# Antibody Fv changes at the PqqD interface

The target is coenzyme PQQ synthesis protein D (PqqD) from Actinomycetes.

Target sequence: METFLRSELELAVTEYGAVLLDLRDGQYWQLSRTAARVVQALRDGRGRDGAVADLTSHFDVAVERARQDVDTLLDELRSAGLAVR

Starting Fv, numbered sequentially along each chain: VH: QVQLQESGPGLVKPSETLSLTCTVSGYSISRGYHWGWIRQPPGKGLEWIGSIGANGKANYNPSLKTRVTISVDTSKNQFSLKLSSVTAADTAVYYCARIYMTFSDLLKPLGEPKEIWGQGTMVTVSS VL: QSALTQPPSASGSPGQSVTISCTGTSSDVGGYNYVSWYQQHPGKAPKLMIYEVSKRPSGVPDRFSGSKSGNTASLTVSGLQAEDEADYYCSSVGSSRTLVFGGGTKLTVL

The two are predicted to dock like this:
């Protein structure tokens, strides 16, 4: 089951990662550099596997570490109500 | 204005299940944050029981984990606590709260946390 | 039971400073920068005073400050006032996505 970000989110890339704005309540969220890549892959429709590929190609990380980071972030997005499914 | 209100029986018999509900008004529980239960025995300190996210995934205090269930009902904008096999040691004031918790630097809310606590409800375990 | 150790009591005179310690382990206070402090007046719910070790929510006076060294976090209340008399609890996130409170400190203003 693919994770989809809610459509009410605005993303702004920063020097240190990214900021998400939830337009529903005005809450800002801070993303690390790796998390920003994952969110961008999800927004582009490249799913979990695309996010893992982005991390392994842009950072010096093993694929197993990248999968763990992607899965951790997906869980956090869901817990924060920023994702559908 | 966001408000949290605990409800449930104030008296529970030993060996039975303690069941409480937290009703959230002024904010949709599906919007996130950590929705928690904390208790405080009379004259003693605070103890975190567990918390649940918008997705219905809960985390529990390891010392209580085998006896506790926290759940969310988004249609009623409520979250609940069930604590099984209670004894006198479970007598406490029980608080529900929207609490600030974060475990990694991957995703965190910007700005100050907006913690809100209920006023607490006393639950006595007695025959 | 609490995993974080606080002194059971502390005291000071009006205008003085008092520091309350909160000692955990490398799996909580030492391993994360997500330590909070709560003030609780009798019969009331706890109020968040400090989060992320040293940050203050709006409305909390700057005479409340927090810090951490190793496995020990500290809350300092300077310019002590009568309304500061309360119970104070630290908390920290821990491994396995848990939250742990300290045992609490009763602060008396003399």
């Amino acid at each position: 089951m693919e994770t989809f970000l809610r459509s009410e989110l605005e993303l702004a890339v920063t020097e240190y990662g990214a900021v998400l704005l939830d337009l529903r309540d005005g809450q800002y969220w801070q993303l690390s550099r790796t998390a920003a890549r994952v969110v961008q892959a999800l927004r582009d429709g490249r799913g979990r596997d695309g996010a893992v590929a982005d991390l392994t190609s842009h950072f010096d990380v093993a694929v197993e570490r990248a999968r763990q980071d992607v899965d951790t972030l997906l869980d956090e997005l869901r817990s924060a109500g920023l994702a559908v499914r | 204005q966001v408000q949290l209100q605990e409800s449930g029986p104030g008296l529970v018999k030993p060996s039975e299940t303690l069941s409480l509900t937290c009703t959230v008004s002024g904010y949709s529980i599906s919007r996130g944050y950590h929705w928690g239960w904390i208790r405080q025995p009379p004259g003693k300190g605070l103890e975190w029981i567990g918390s649940i996210g918008a997705n219905g995934k809960a985390n529990y205090n390891p010392s209580l984990k085998t006896r506790v269930t926290i759940s969310v009902d988004t249609s009623k904008n409520q979250f609940s606590l069930k604590l099984s096999s209670v004894t006198a040691a479970d007598t406490a004031v029980y608080y529900c709260a929207r609490i600030y918790m974060t475990f990694s630097d991957l995703l965190k809310p910007l700005g100050e946390p907006k913690e809100i606590w209920g006023q607490g409800t006393m639950v006595t375990v007695s025959s | 039971q609490s995993a974080l150790t606080q002194p059971p009591s502390a005291s000071g005179s009006p205008g003085q400073s008092v520091t309350i310690s909160c000692t955990g382990t490398s799996s909580d206070v030492g391993g994360y920068n997500y330590v909070s402090w709560y003030q609780q007046h009798p019969g009331k719910a706890p109020k968040l005073m400090i989060y992320e070790v040293s940050k203050r929510p709006s409305g909390v006076p700057d005479r409340f400050s927090g810090s951490k060294s190793g496995n020990t976090a500290s809350l300092t209340v300077s310019g002590l006032q009568a309304e500061d008399e309360a119970d104070y609890y630290c908390s920290s996130v821990g491994s396995s996505r848990t939250l742990v409170f300290g045992g609490g400190t009763k602060l008396t203003v003399l």

All structures are computer models, and all effects on binding are predicted from them rather than measured.

## Heavy p.Arg31Asp

Predicted binding by the heavy p.Arg31Asp candidate falls far behind that of the starting design. Heavy Arg31 lies against target Arg24, despite their like charges, and hydrogen-bonds to its backbone. Aspartate turns this pairing into a salt bridge, but heavy Leu106 and Lys108 lose their packing against target Ala35 and Gln30. The seemingly favorable local chemistry does not explain the drop, although nearby target Asp25 may disfavor another acid.

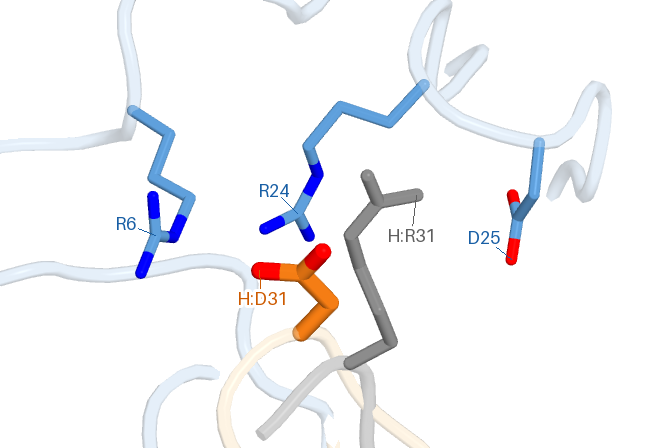
Heavy p.Arg31Asp is shown with the old side chain in gray, the new one in orange, and target Arg6, Arg24 and Asp25 in blue. In every panel, a dashed line is a polar contact in that particular model; the description keeps to bonds found in a majority of the models.

## Heavy p.Asn55Leu, p.Leu107Lys and p.Lys108Gln

If the binder takes on heavy p.Asn55Leu, p.Leu107Lys and p.Lys108Gln, its engagement with the target is predicted to be severely impaired. Originally, heavy Asn55 rests against target Arg78, heavy Lys108 pairs backbones with target Gln30, and heavy Leu107 sits among target Trp29, Leu31, Glu76, Leu77 and Leu82. The candidate cannot be placed reliably on the target. A charge in that largely nonpolar pocket is a plausible cause, but the three effects cannot be separated.

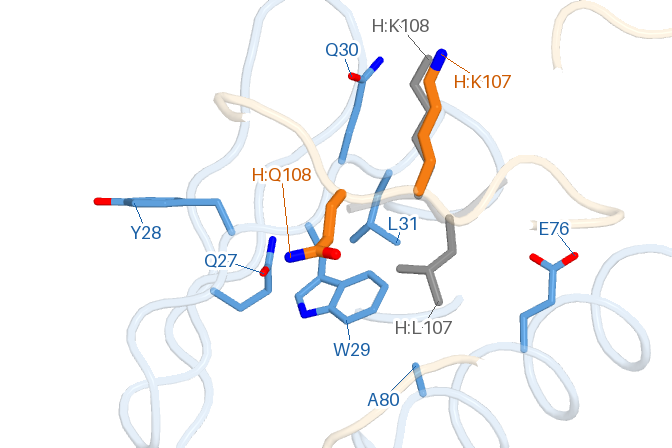
Heavy p.Leu107Lys and p.Lys108Gln are overlaid on the earlier design's pose, near target Trp29, Gln30, Leu31 and Glu76.

## Heavy p.Tyr27Phe

Versus the starting design, the heavy p.Tyr27Phe candidate is predicted to be about an equally good binder. Removing the hydroxyl eliminates a hydrogen bond to target Asp25, and phenylalanine finds no lasting contact. That bond therefore appears to contribute little. The tyrosine stays.

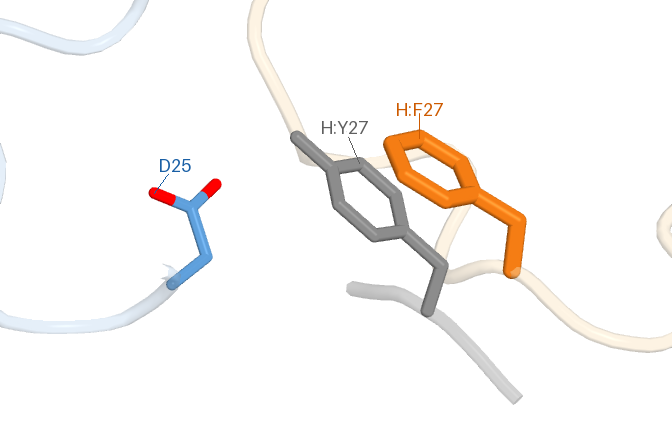
Heavy p.Tyr27Phe is shown beside target Asp25.

## Heavy p.Asn55Asp

Heavy p.Asn55Asp seems to help predicted binding, and this candidate becomes the best design so far. Both side chains at this CDR-H2 position lie against target Arg78. The negative charge may complement the arginine, although no salt bridge appears. Elsewhere, heavy Gly32 gains a backbone hydrogen bond with target Ala80 and heavy Leu106 reaches target Thr34, so the benefit may be partly indirect.

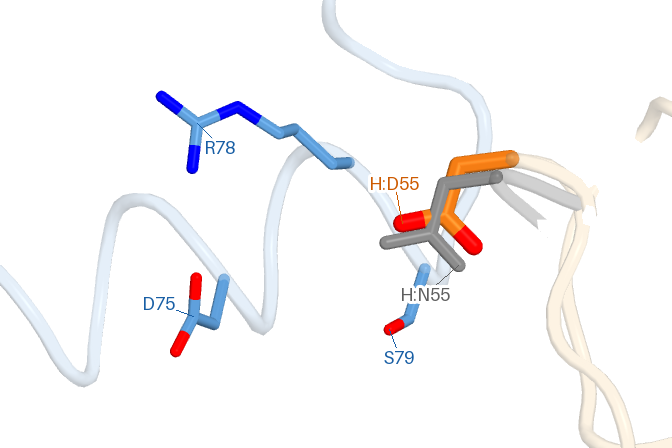
Heavy p.Asn55Asp is shown with target Asp75, Arg78 and Ser79.

## Heavy p.Gly111Asn

According to the prediction, the heavy p.Gly111Asn candidate binds about as well as the best design so far. The CDR-H3 glycine has no persistent target contact, whereas asparagine leans on target Gln27 and hydrogen-bonds to the backbone of Tyr28. Heavy Leu106 meanwhile loses target Thr34. The added contacts bring no clear net benefit, and the change is set aside.

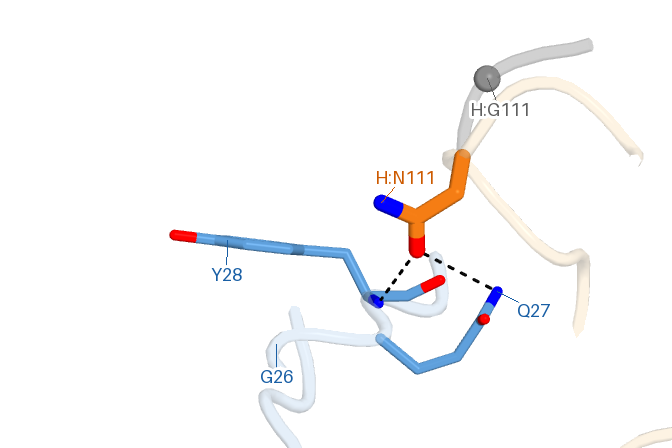
Heavy p.Gly111Asn is shown with target Gly26, Gln27 and Tyr28.

## Heavy p.Ser104Val, p.Leu107Trp and p.Leu110Phe

With heavy p.Ser104Val, p.Leu107Trp and p.Leu110Phe, computed binding trails that of the best design so far by a wide margin. Beforehand, heavy Ser104 hydrogen-bonds to target Glu76, heavy Leu107 fills its pocket, and heavy Leu110 lies along target Tyr28. No dependable model of the new complex emerges. Valine lacks the serine hydroxyl and the aromatic rings may be too bulky, but no single change can be blamed.

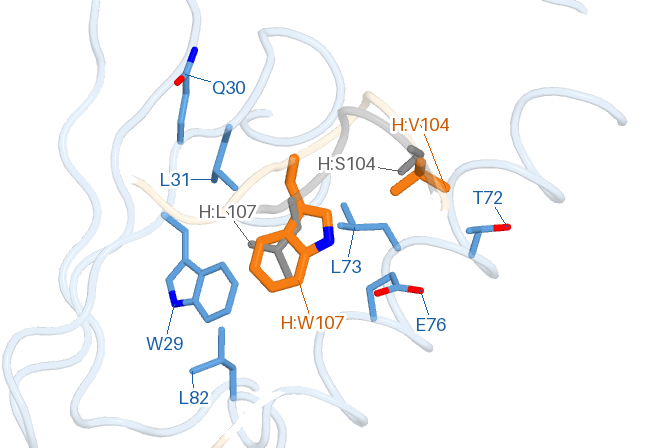
Heavy p.Leu107Trp and p.Ser104Val are shown with target Trp29, Leu31, Thr72, Leu73, Glu76 and Leu82.

## Light p.Val29Ile

Versus the best design so far, the light p.Val29Ile candidate is expected to bind about equally well. Neither side chain at this CDR-L1 position makes a stable target contact, which probably explains why an extra carbon matters little. The change is not retained.

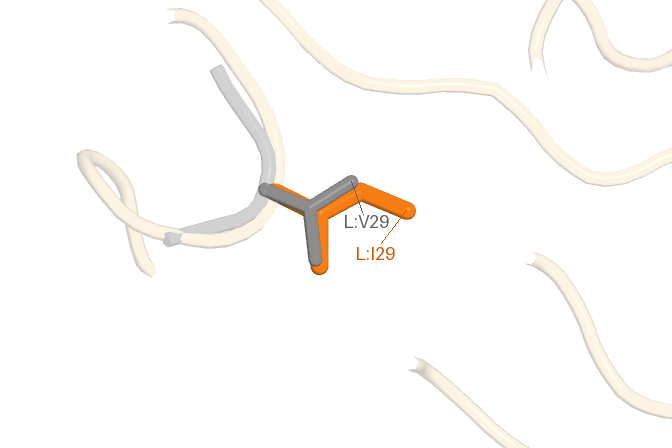
Light p.Val29Ile is shown with no target residue close enough to draw.

## Heavy p.Arg31Gly, p.Asp55Asn and p.Lys108Arg

Combining heavy p.Arg31Gly, p.Asp55Asn and p.Lys108Arg seems to hurt predicted binding, and none is kept. In the best design so far, heavy Arg31 touches target Arg24 and forms a salt bridge with Asp25, whereas glycine only grazes target Ala80. Heavy Asn55 keeps the contact with target Arg78 and adds Ser79. Heavy Arg108 holds target Gln30 as lysine does, and light Arg97 gains a salt bridge to target Glu76. Undoing the favorable aspartate at heavy position 55 plausibly contributes to the decline, though this candidate does not isolate it.

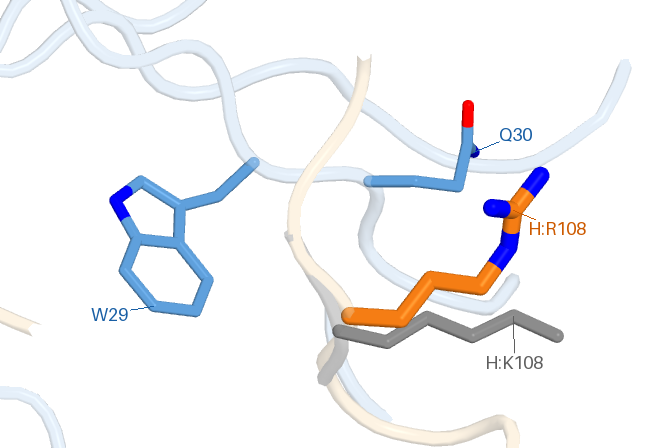
Heavy p.Lys108Arg is shown with target Trp29 and Gln30.

## Heavy p.Thr102Pro, p.Pro109Arg and p.Gly111Asn

According to the prediction, the candidate with heavy p.Thr102Pro, p.Pro109Arg and p.Gly111Asn binds better than the best design so far, and all three changes carry forward. Heavy Arg109 preserves the proline's packing against target Trp29 and adds a hydrogen bond to Gln27. Unlike glycine, heavy Asn111 contacts target Gln27 and Tyr28, bonding to the latter's backbone. Heavy position 102 has no sustained contact before or after, although proline could stiffen the loop.

Elsewhere, heavy His34 and Asp55 gain contacts with target Ser79, and the aspartate nears the like charge of target Asp75. Heavy Leu106 and Leu107 lose target Thr34 and Leu31, respectively. Since heavy p.Gly111Asn alone is roughly neutral, the gain probably requires at least one of the other changes.

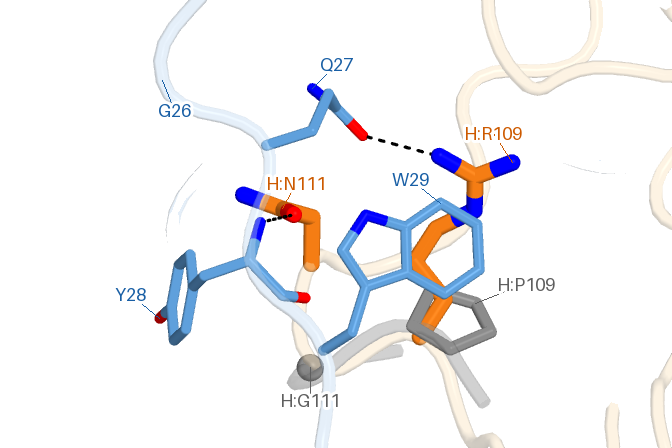
Heavy p.Pro109Arg and p.Gly111Asn are shown with target Gly26, Gln27, Tyr28 and Trp29.

## Heavy p.Arg31Gly and light p.Ser95Pro

Modelled binding with heavy p.Arg31Gly and light p.Ser95Pro surpasses that of the best design so far, and both changes are adopted. Glycine gives up the salt bridge to target Asp25 but escapes the like charge of target Arg24, only brushing Asp25 and Ala80. Heavy Tyr27 gains packing against target Asp25. Light position 95, in CDR-L3, has no consistent target contact in either form. Relief of repulsion or altered loop shape could be responsible, but neither change is tested alone.

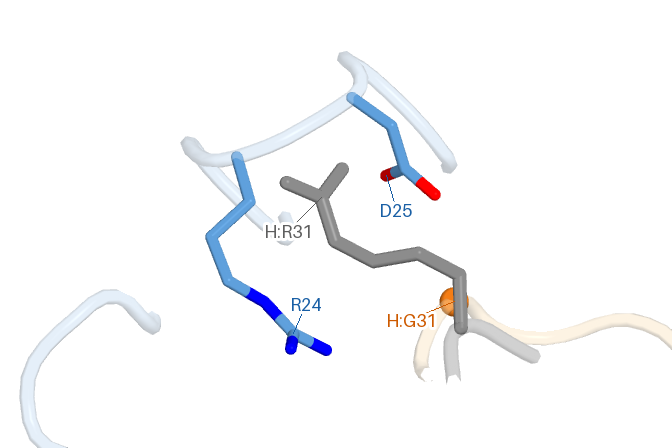
Heavy p.Arg31Gly is shown with target Arg24 and Asp25.

## Heavy p.Leu107Ile

If the binder takes on heavy p.Leu107Ile, its engagement with the target is expected to be impaired. Leucine contacts target Trp29, Glu76, Leu77 and Leu82, and isoleucine exchanges the last two for Leu31 and Leu73. Heavy Leu106 also trades target Ala35 for Thr34. Because the isomers are alike in size and hydrophobicity, the pocket appears sensitive to where the side chain branches. Leucine stays.

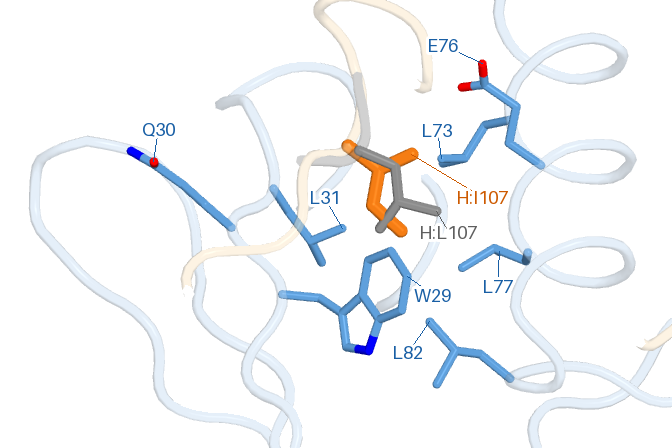
Heavy p.Leu107Ile is shown among target Trp29, Leu31, Leu73, Glu76, Leu77 and Leu82.

## Heavy p.Leu107Asn

Versus the best design so far, the heavy p.Leu107Asn candidate is predicted to be a much weaker binder, and it is dropped. Asparagine touches target Trp29, Leu31 and Leu73 but loses Glu76, Leu77 and Leu82. Heavy Leu106 and Leu110 also release target Ala35 and Val19, while heavy Tyr33 picks up target Gln27. Burying an amide without a hydrogen-bond partner is probably costly.

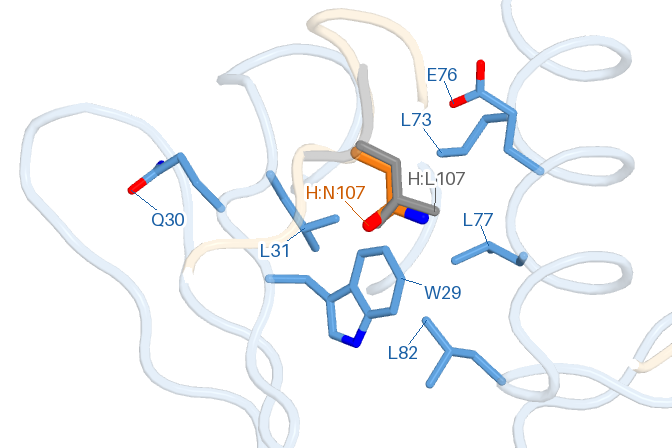
Heavy p.Leu107Asn is shown among target Trp29, Leu31, Leu73, Glu76, Leu77 and Leu82.

## Heavy p.Leu107Ser

Heavy p.Leu107Ser seems to hurt predicted binding greatly and is not kept. Serine hydrogen-bonds to target Glu76 but reproduces none of the leucine's packing. Heavy His34 and Phe103 lose contacts with target Ser79, and heavy Leu106 loses target Ala35. One polar bond apparently cannot compensate for an underfilled pocket.

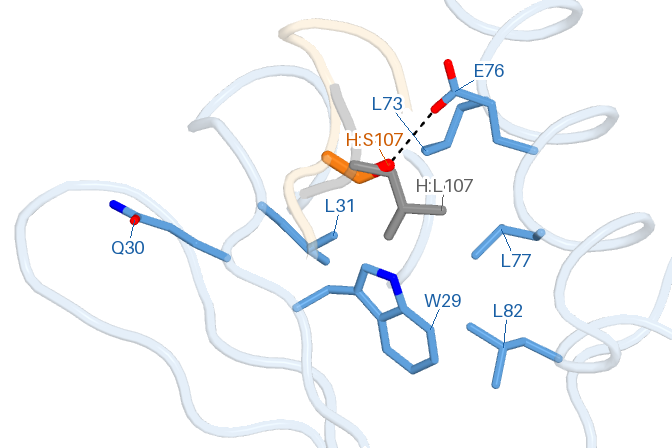
Heavy p.Leu107Ser is shown among target Trp29, Leu31, Leu73, Glu76, Leu77 and Leu82.

## Heavy p.Ser104Arg and p.Leu106Asn

According to the prediction, the candidate with heavy p.Ser104Arg and p.Leu106Asn binds worse than the best design so far, which stands. Heavy Arg104 lies against target Thr72 and Glu76, keeping the backbone hydrogen bond to Glu76 but losing the side-chain one. Heavy Asn106 keeps its backbone pairing with target Ser32 and adds another bond to it, but forfeits packing against target Ala35, Asp69, Thr72 and Leu73. The light Arg97 salt bridge shifts from target Asp75 to Glu76. Lost nonpolar packing is a plausible cause, although the two changes are confounded.

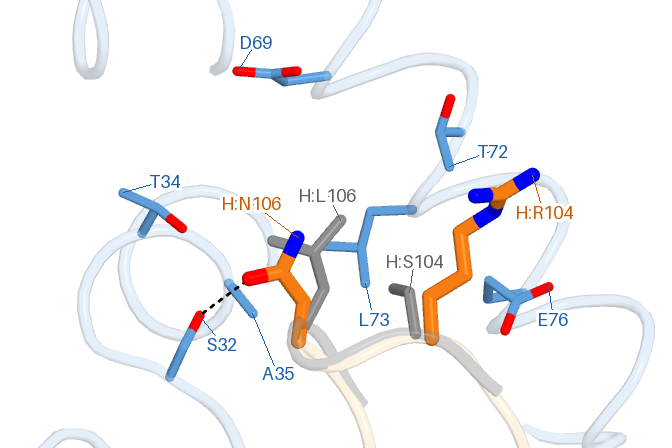
Heavy p.Leu106Asn and p.Ser104Arg are shown with target Ser32, Ala35, Asp69, Thr72, Leu73 and Glu76.

## Heavy p.Tyr33Asp and p.Leu107Asn

Predicted binding with heavy p.Tyr33Asp and p.Leu107Asn lags far behind that of the best design so far, and both are discarded. Heavy Tyr33 only skims target Gln27, whereas heavy Leu107 occupies the pocket beside target Trp29. The candidate's placement is too uncertain to assign new contacts. Heavy p.Leu107Asn alone causes a large drop and could account for this one, leaving the aspartate's effect unknown.

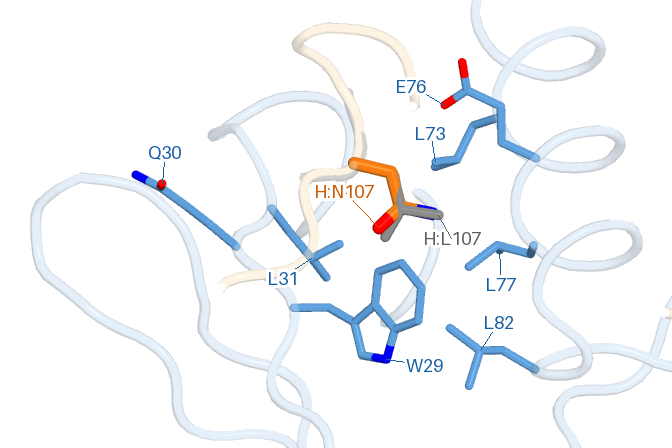
Heavy p.Leu107Asn is shown with target Trp29, Gln30, Leu31, Leu73, Glu76, Leu77 and Leu82.

## The final design and what the predictions favor

The best design overall carries heavy p.Arg31Gly, p.Asn55Asp, p.Thr102Pro, p.Pro109Arg and p.Gly111Asn with light p.Ser95Pro. It is predicted to bind far better than the starting design, and its interface is modelled with confidence.

Final Fv: VH: QVQLQESGPGLVKPSETLSLTCTVSGYSISGGYHWGWIRQPPGKGLEWIGSIGADGKANYNPSLKTRVTISVDTSKNQFSLKLSSVTAADTAVYYCARIYMPFSDLLKRLNEPKEIWGQGTMVTVSS VL: QSALTQPPSASGSPGQSVTISCTGTSSDVGGYNYVSWYQQHPGKAPKLMIYEVSKRPSGVPDRFSGSKSGNTASLTVSGLQAEDEADYYCSSVGPSRTLVFGGGTKLTVL

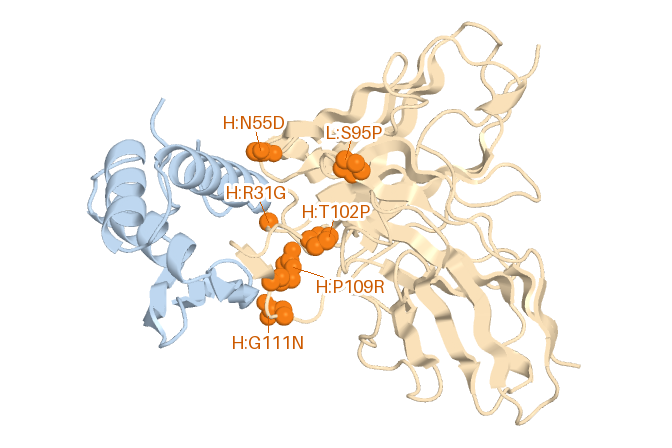
The final complex is shown with the target in pale blue, the binder in pale orange, and side chains that differ from the start as orange spheres.

The predictions favor an interface carried by CDR-H3. Heavy Leu106, Lys108 and Leu110 pair backbones with target Ser32, Gln30 and Tyr28, while heavy Phe103, Leu106, Leu107 and Leu110 supply nonpolar packing and heavy Ser104 offers a hydroxyl to target Glu76. The clearest preference is for leucine at heavy position 107, between target Trp29 and the helix bearing Leu77.

Around this core, aspartate is favored over asparagine at heavy position 55, near target Arg78, while the positive charges of heavy Lys57 and light Arg97 meet target Asp75. Polar side chains at heavy positions 109 and 111 engage target Gln27, but like heavy Gly31 and the two new prolines, they are supported only in combination.

The predictions disfavor polar or differently branched residues at heavy position 107 and aspartate at heavy position 31. Less certainly, they argue against crowding the core with larger aromatics or trading the packing of heavy Leu106 for a hydrogen bond.